# Tuning a minibinder against a LytTR family regulator

The target is a LytTR family transcriptional regulator from a Bacteroidota bacterium.

Target sequence: MEQMPLKWIALPQNGGYVLSDVKDILYCESDGNYSTVYMQDGSRHLACRKLKEMEARLPKECFVRIHHGYLVNLFHVKKYHRGDGGQVELSNGLRLDVSRRKKQAFLERLIVV

Starting binder: NHLSFAETIPKLFKELKDKLAKQETLEDKIQVVQDTLNEYGMKMQAGEITKAEFDELAKLSNELKDKYEAELAAQ

Computed backbone of the complex, before any changes:
Amino acid sequence: MEQMPLKWIALPQNGGYVLSDVKDILYCESDGNYSTVYMQDGSRHLACRKLKEMEARLPKECFVRIHHGYLVNLFHVKKYHRGDGGQVELSNGLRLDVSRRKKQAFLERLIVV
Amino acid sequence: NHLSFAETIPKLFKELKDKLAKQETLEDKIQVVQDTLNEYGMKMQAGEITKAEFDELAKLSNELKDKYEAELAAQ
Repeated sequence: MEQMPLKWIALPQNGGYVLSDVKDILYCESDGNYSTVYMQDGSRHLACRKLKEMEARLPKECFVRIHHGYLVNLFHVKKYHRGDGGQVELSNGLRLDVSRRKKQAFLERLIVV
Repeated sequence: NHLSFAETIPKLFKELKDKLAKQETLEDKIQVVQDTLNEYGMKMQAGEITKAEFDELAKLSNELKDKYEAELAAQ
């Protein structure tokens, strides 16, 4: 399995930025006009960019859109549960829905045996 | 007391436009819009503006950002 790229993200905070390694991002969630970045350590950061912009700025080899509301870090996806679109399960045990429209593109990121 | 929706939007958006008038390049204008969007987000998290106020400011601000990005791409 390839190593996560070493890249930095500047997350907005009061009066500046918190700098974090992109590998520490679990997933991003949309609220339309902004995105919440959920970190491996349980912290959450607001980025006032739409999820489509987050998707374009984050490393494409590591992040995949699985739902209109979710952009996930593949290095933190541990399980896929079958269903219409199914669900991914992240390293912290969280399950996120995969939309039917996004299912095929997500599965194509995997080597299914 | 909070300003009303009708007072908050023009005030804050005018402040953004005043900042933009001071910028010389499209790249700097785009960055100022993004920084200001982040400020609006912080105000919303702090309860200083409502989500409805944030959404309207974001709509107006993103329209400007999209315009500047299109102008930059056309150069």

Nothing here is measured: all structures and effects on binding are a model's predictions.

## Round 1

Asn38Asp changes a residue on the binder's second helix that rests against the target's Pro12. Predicted affinity is higher, and this design becomes the running best.

Asp38 touches and hydrogen-bonds to target Tyr17. Binder Met42 gains contact with Gly16 and Tyr17, and binder Leu37 with Cys48, although binder Met44 and Ala58 loosen their contacts. The short carboxylate, a good hydrogen-bond acceptor, probably helps seat the helix near Tyr17.

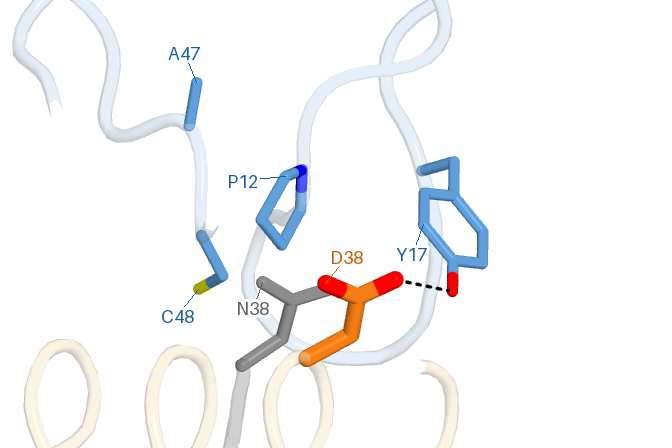
Asn38Asp near target Pro12, Tyr17 and Cys48, with the old side chain gray, the new one orange and target residues blue. The close-ups each come from a single predicted structure, whose polar contacts are dashed; the text follows the consensus of the predictions, so the two can differ.

## Round 2

Met42Phe replaces the flexible side chain lying across the target's Pro12, Gly16 and Tyr17. The variant is inferior by the score and is set aside.

Phe42 keeps only Pro12, and binder Leu37, Asp38 and Lys51 also lose interactions. A rigid ring may follow this surface less closely than methionine does.

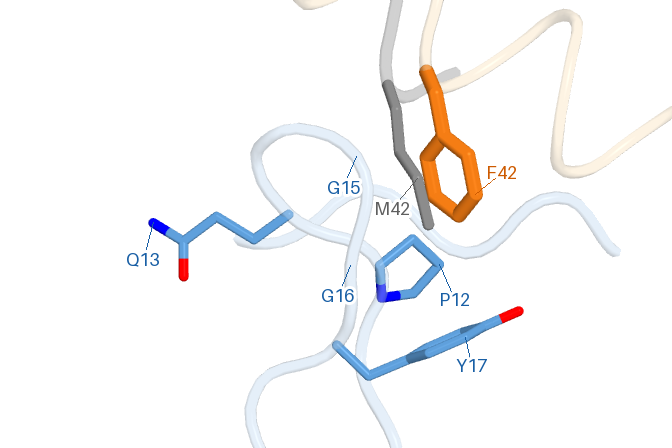
Met42Phe beside target Pro12, Gly16 and Tyr17.

## Round 3

This round combines Gln34Trp + Phe54Val + Lys59Leu + Lys65Asn. Binder Gln34 hydrogen-bonds to the backbone of target Cys48 and touches Arg49. On the third helix, Phe54 lies against target Tyr34, Leu46 and Cys48, Lys59 grazes Asn33, and Lys65 forms a salt bridge with Glu53 while sitting near the like-charged Arg49.

By the model, the variant is far less likely to bind, and it cannot be placed reliably. Removing an amide, a large nonpolar ring and a paired charge could each be costly, but their effects cannot be separated.

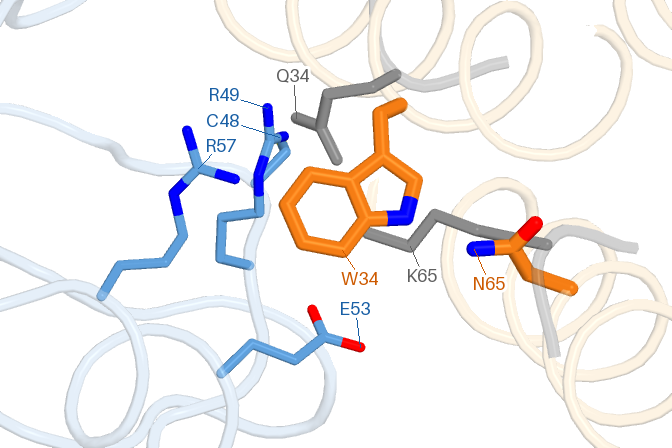
Gln34Trp and Lys65Asn with target Cys48, Arg49 and Glu53.

## Round 4

Gln34Arg + Lys59Glu + Asn62Thr alters the binder's link to the target's Cys48 backbone, its light touch on Asn33, and an asparagine that hydrogen-bonds to the Asn33 backbone and leans on Lys50.

Predicted affinity is much lower, with no dependable docking. Arginine would bring positive charge toward target Arg49, and threonine may be too short to reach the Asn33 backbone.

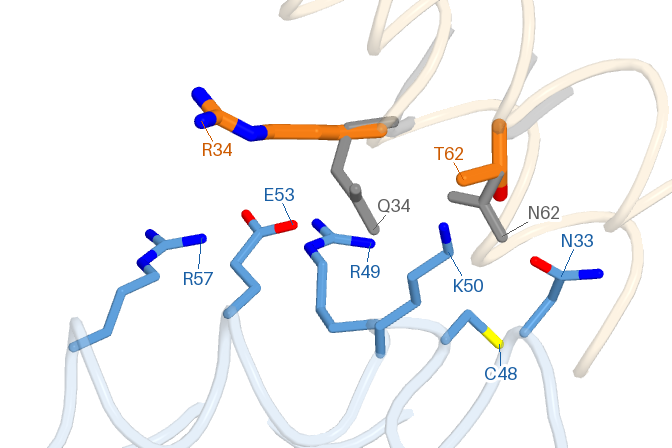
Gln34Arg and Asn62Thr among target Asn33, Cys48, Arg49 and Lys50.

## Round 5

In Pro10Lys + Asp38Tyr + Glu48Lys, only Asp38 has a steady target partner, Tyr17. The other two sit in the binder's first helix and a loop.

The result is far inferior by the score, and its placement is uncertain. A bulky ring at binder position 38 is the natural suspect, though the added positive charge could also matter.

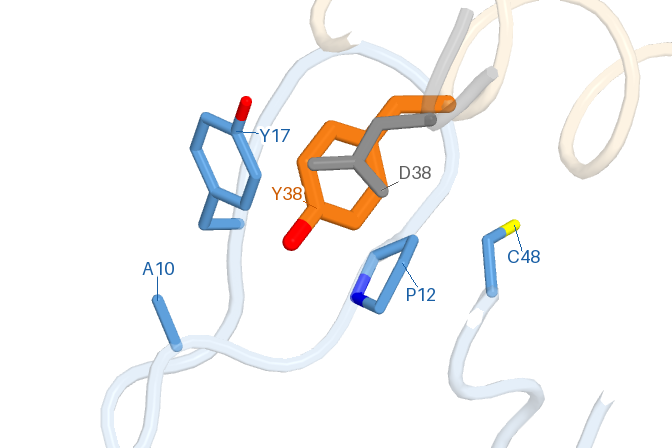
Asp38Tyr near target Pro12, Tyr17 and Cys48.

## Round 6

Leu37Met + Gly41Gln + Phe54Tyr changes binder residues gathered around the target's Cys48. Leu37 touches it, Gly41 brushes it and Leu46, and Phe54 covers both along with Tyr34.

The model rates binding as much less likely and finds no trustworthy arrangement. Glycine may leave room that glutamine would overfill, and the tyrosine hydroxyl may suit this nonpolar patch poorly.

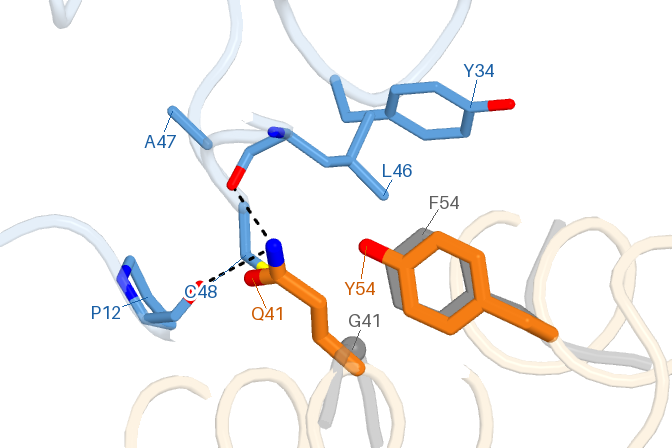
Phe54Tyr and Gly41Gln facing target Tyr34, Leu46 and Cys48.

## Round 7

Next comes Met42Phe + Ala46Thr + Asn62Arg + Lys65Gln. Binder Met42 spans target Pro12, Gly16 and Tyr17, Ala46 skims Asn14, Asn62 meets Asn33 and Lys50, and Lys65 pairs with Glu53.

Predicted affinity falls steeply, and the binding geometry is unresolved. Met42Phe alone cost less, so the other mutations probably add harm, perhaps by putting arginine beside target Lys50 and removing the salt bridge.

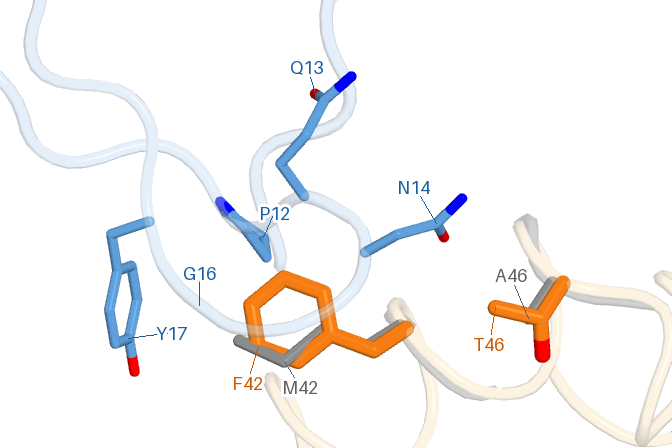
Met42Phe and Ala46Thr, laid onto the earlier design's pose, near target Pro12, Asn14 and Tyr17.

## Round 8

Met42Tyr, by itself, replaces the methionine resting on target Pro12, Gly16 and Tyr17. It proves far inferior to the running best by the score.

Tyr42 contacts target Asn14 instead. Binder Asp38 loses Tyr17 and Leu37 loses Cys48, while Lys51 gains a salt bridge to target Asp31. In this background the ring seems to pull the second helix off its earlier contacts without enough in return.

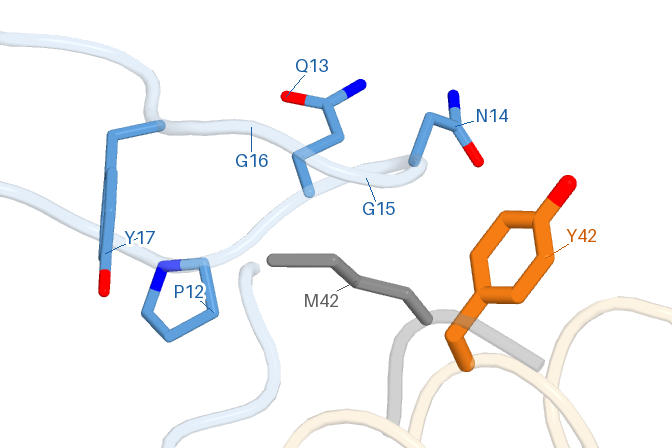
Met42Tyr beside target Pro12, Asn14, Gly16 and Tyr17.

## Round 9

Asp38Glu + Ala58Gly + Asn62Gln lengthens the binder's hydrogen-bond partners for target Tyr17 and Asn33, and trims an alanine that just reaches Asn33 and Tyr34. This design is much less likely to bind, by the model.

Both hydrogen bonds survive, and binder Lys51 pairs with target Asp31. However, Glu38 leans on Cys48 instead of Tyr17, binder Leu37 loses Cys48, and Met42 loses Pro12 and Gly16. Longer side chains may keep their bonds while displacing neighbors, and glycine may weaken the helix.

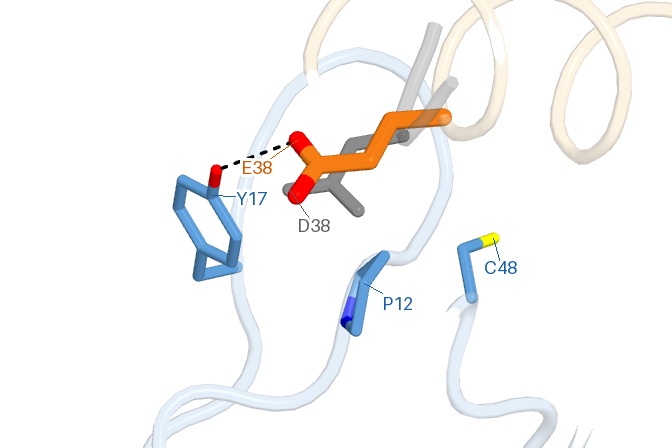
Asp38Glu with target Pro12, Tyr17 and Cys48.

## Round 10

Asp38Asn + Phe54Tyr + Ala58Met restores the original residue opposite target Tyr17, adds a hydroxyl to the ring on Tyr34, Leu46 and Cys48, and enlarges the alanine near Asn33 and Tyr34. Predicted affinity is far lower.

Asn38 still hydrogen-bonds to Tyr17, and Met58 reaches Cys48. Binder Tyr54 and Leu37 both lose Cys48, however, and Asp55 loses its hydrogen bond to target Tyr34. The patch appears disturbed, though no single mutation can be blamed.

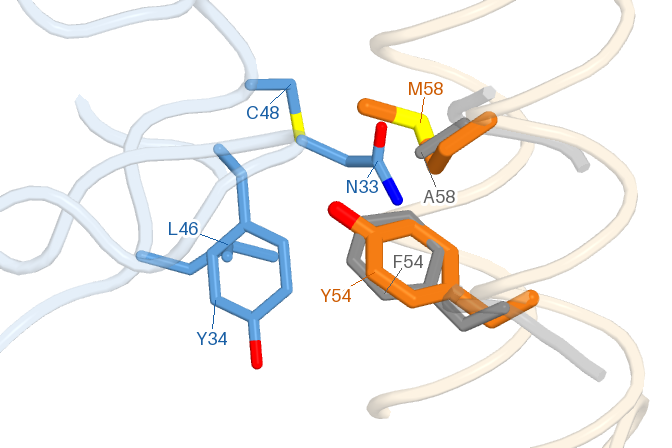
Phe54Tyr and Ala58Met against target Asn33, Tyr34, Leu46 and Cys48.

## Round 11

Gln45Leu + Asp55Phe + Asn62Gln involves the binder's contact with target Leu46 and its hydrogen bonds to Tyr34 and the Asn33 backbone.

By the score the variant is greatly inferior, and the model cannot settle on a complex. Phenylalanine cannot replace aspartate as a hydrogen-bond partner, which is one plausible cause.

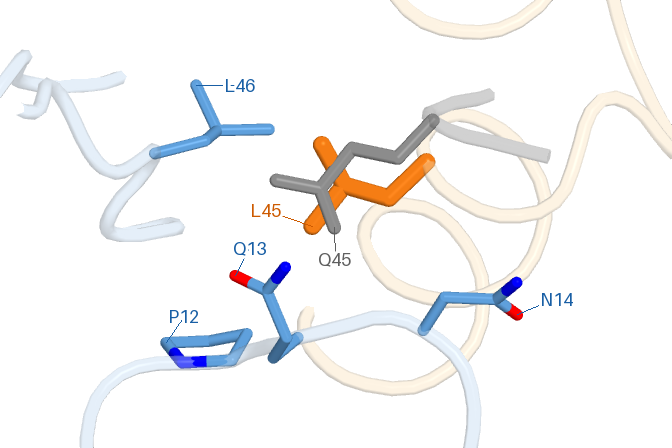
Gln45Leu near target Pro12, Asn14 and Leu46.

## Round 12

The mutations are Ala46Pro + Lys51Phe + Asp55Glu + Lys65His. Binder Ala46 lightly touches target Asn14, Lys51 and Asp55 both hydrogen-bond to Tyr34, and Lys65 pairs with Glu53.

Binding becomes far less likely, by the model, with no reliable placement. Proline may distort the helix end, both Tyr34 partners are altered, and a mostly neutral histidine is a poor substitute in a salt bridge.

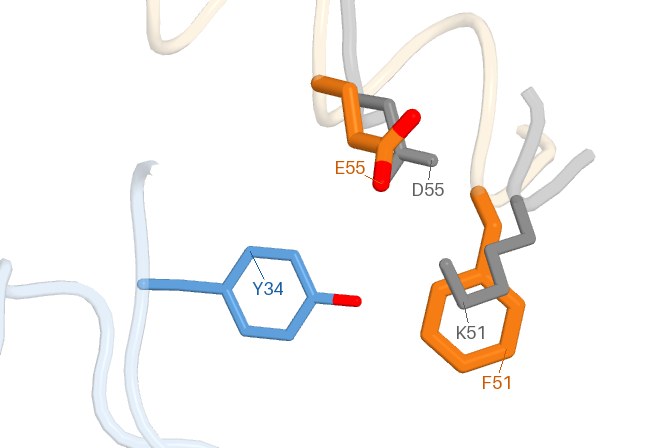
Asp55Glu and Lys51Phe around target Tyr34.

## Round 13

Ala58Glu acts alone on the small binder residue at the edge of target Asn33 and Tyr34. Predicted affinity drops sharply, and the docking becomes uncertain.

Here the damage belongs to one mutation. A likely explanation is that the carboxylate would be partly buried beside the target's aromatic ring, shedding water without finding an opposite charge.

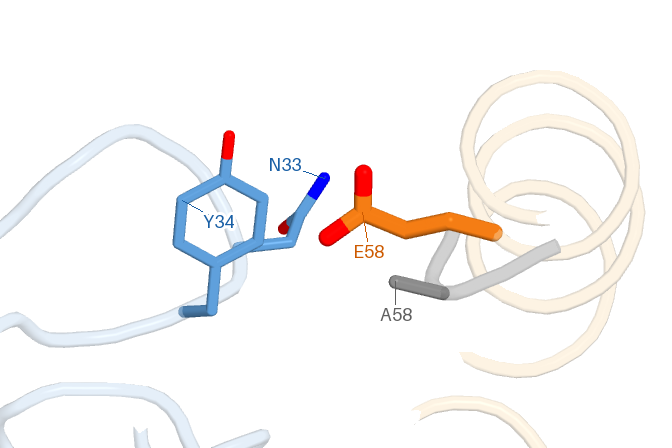
Ala58Glu next to target Asn33 and Tyr34.

## Round 14

Ala46Met + Asp55Glu + Asn62Glu lengthens binder residues that graze target Asn14, hydrogen-bond to Tyr34, and meet the Asn33 backbone and Lys50, respectively.

The design is far inferior by the score and has no well-defined bound position. Glu62 might attract target Lys50, but it lacks asparagine's ability to donate a hydrogen bond, and Glu55 may overshoot its partner.

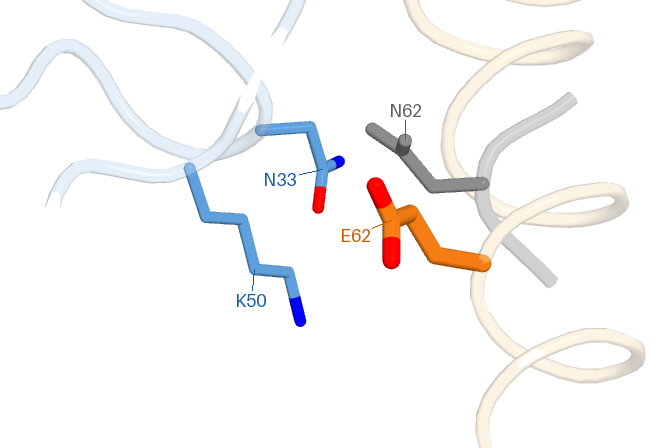
Asn62Glu with target Asn33 and Lys50.

## Round 15

Leu37His + Phe54Tyr + Lys65Val changes the binder's leucine on target Cys48, its ring on Tyr34, Leu46 and Cys48, and its salt bridge to Glu53.

The model finds binding much less likely and offers no credible pose. Making the nonpolar contacts more polar while removing a charge pair is plausibly costly. Phe54Tyr has again appeared only alongside other mutations, so its own effect is unknown.

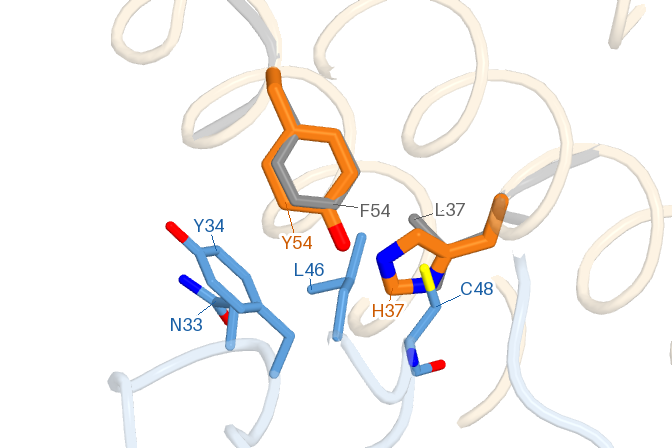
Phe54Tyr and Leu37His, laid onto the earlier design's pose, near target Tyr34, Leu46 and Cys48.

## Round 16

Leu37Phe + Gly41Trp + Met42Gly reshapes the binder's second helix where it touches target Cys48, skims Leu46, and spans Pro12, Gly16 and Tyr17.

Predicted affinity is much lower, and the complex cannot be modelled with confidence. Tryptophan probably crowds the narrow space at binder position 41, while Gly42 leaves no side chain for the target's loop.

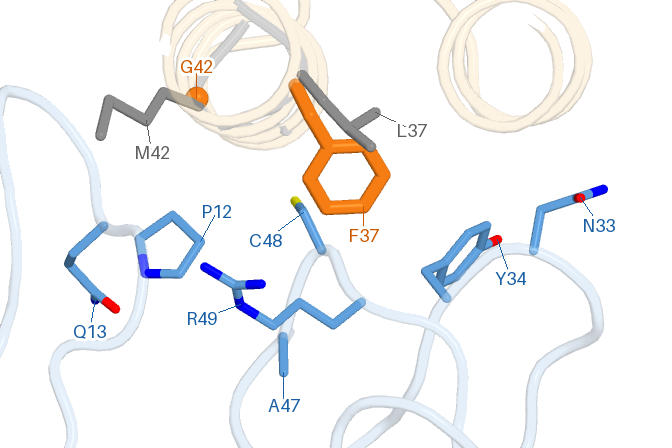
Leu37Phe and Met42Gly, laid onto the earlier design's pose, near target Pro12, Gln13 and Cys48.

## Round 17

In Glu15Gln + Met42Tyr + Ala58Met, binder Glu15 has no steady target contact, Met42 covers target Pro12, Gly16 and Tyr17, and Ala58 just reaches Asn33 and Tyr34. The combination is superior by the score and becomes the running best.

Met58 now nestles against target Asn33, Tyr34 and Cys48. Tyr42 moves to Asn14, and the binder again gives up the Asp38 contacts with Tyr17 and the Leu37 contact with Cys48. Since Met42Tyr alone was strongly unfavorable, its companions must change the balance. Fuller nonpolar packing by Met58 is the likeliest reason, but it is not isolated from Glu15Gln, and it did not rescue round 10.

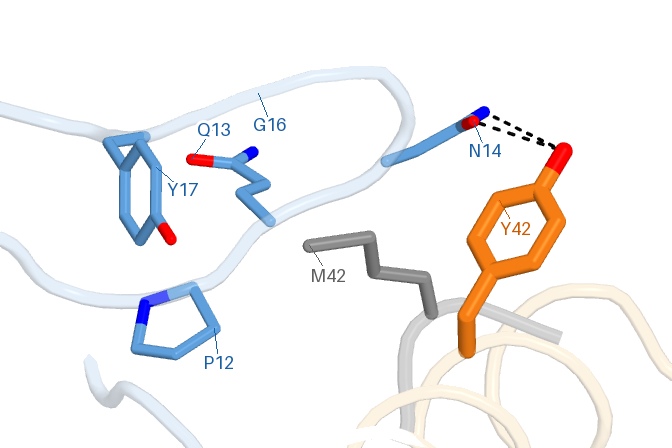
Met42Tyr with target Pro12, Gln13, Asn14 and Tyr17.

## Round 18

Pro10Lys + Lys14Gly + Val33Thr + Leu37Met changes three binder residues without steady target contacts and a leucine that now only brushes target Cys48. Predicted affinity is higher, so all four are carried into the running best.

Met37 stays marginal and the other three still make no lasting contact, although binder Tyr42 adds target Gln13. The contacts do not really explain the gain; a subtle shift in the binder's helices is possible.

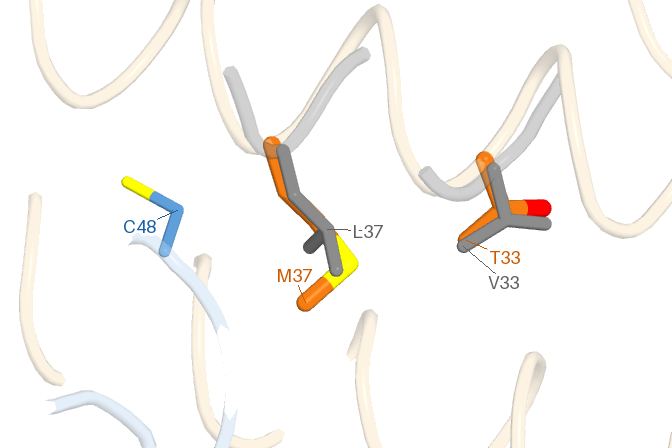
Leu37Met and Val33Thr, shown with target Cys48.

## The overall best design

The round 18 design is the best overall. It carries Pro10Lys + Lys14Gly + Glu15Gln + Val33Thr + Leu37Met + Asn38Asp + Met42Tyr + Ala58Met, is far superior to the start by the score, and has a confidently predicted interface.

Final binder: NHLSFAETIKKLFGQLKDKLAKQETLEDKIQVTQDTMDEYGYKMQAGEITKAEFDELMKLSNELKDKYEAELAAQ

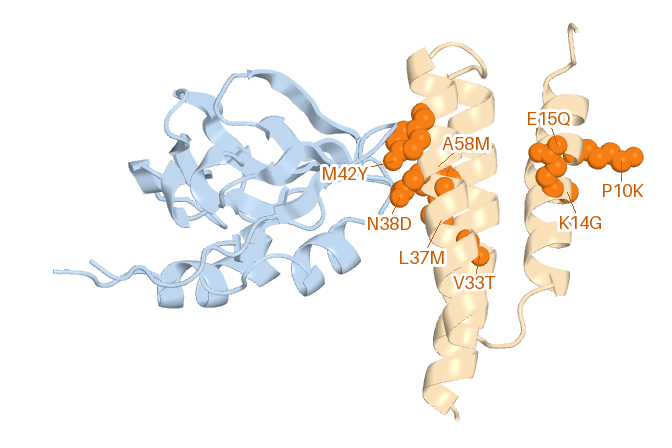
The final complex, with the target pale blue, the binder pale orange and side chains that differ from the start as orange spheres.

## What this target wants from a binder

The predictions favor a nonpolar center against target Tyr34, Leu46 and Cys48, supplied by phenylalanine at binder position 54 and methionine at 58, with Gln45 also resting on Leu46.

Around it they favor polar side chains of suitable reach. Binder Gln34 and Asn62 hydrogen-bond to the target backbone at Cys48 and Asn33, Lys51 and Asp55 hydrogen-bond to Tyr34, and Lys65 and Asp66 pair with Glu53 and Lys50. Most of these were mutated only in groups, and Asp66 never, so their individual worth is inferred. Like charges remain close, with binder Lys65 near target Arg49 and binder Glu69 near target Glu53.

The preference along the target's Pro12 to Tyr17 stretch depends on context. Binder Asp38 helps early, although its Tyr17 bond later disappears. At binder position 42, methionine beats either aromatic tried as a single mutation, and tyrosine, which ends up against Gln13 and Asn14, is favored only once Gln15 and Met58 accompany it.

The clearest thing to avoid is glutamate at binder position 58. Less certainly, the predictions disfavor bulk at 38 and 41, replacing Phe54, added positive charge near target Arg49 and Lys50, and changing several polar anchors at once.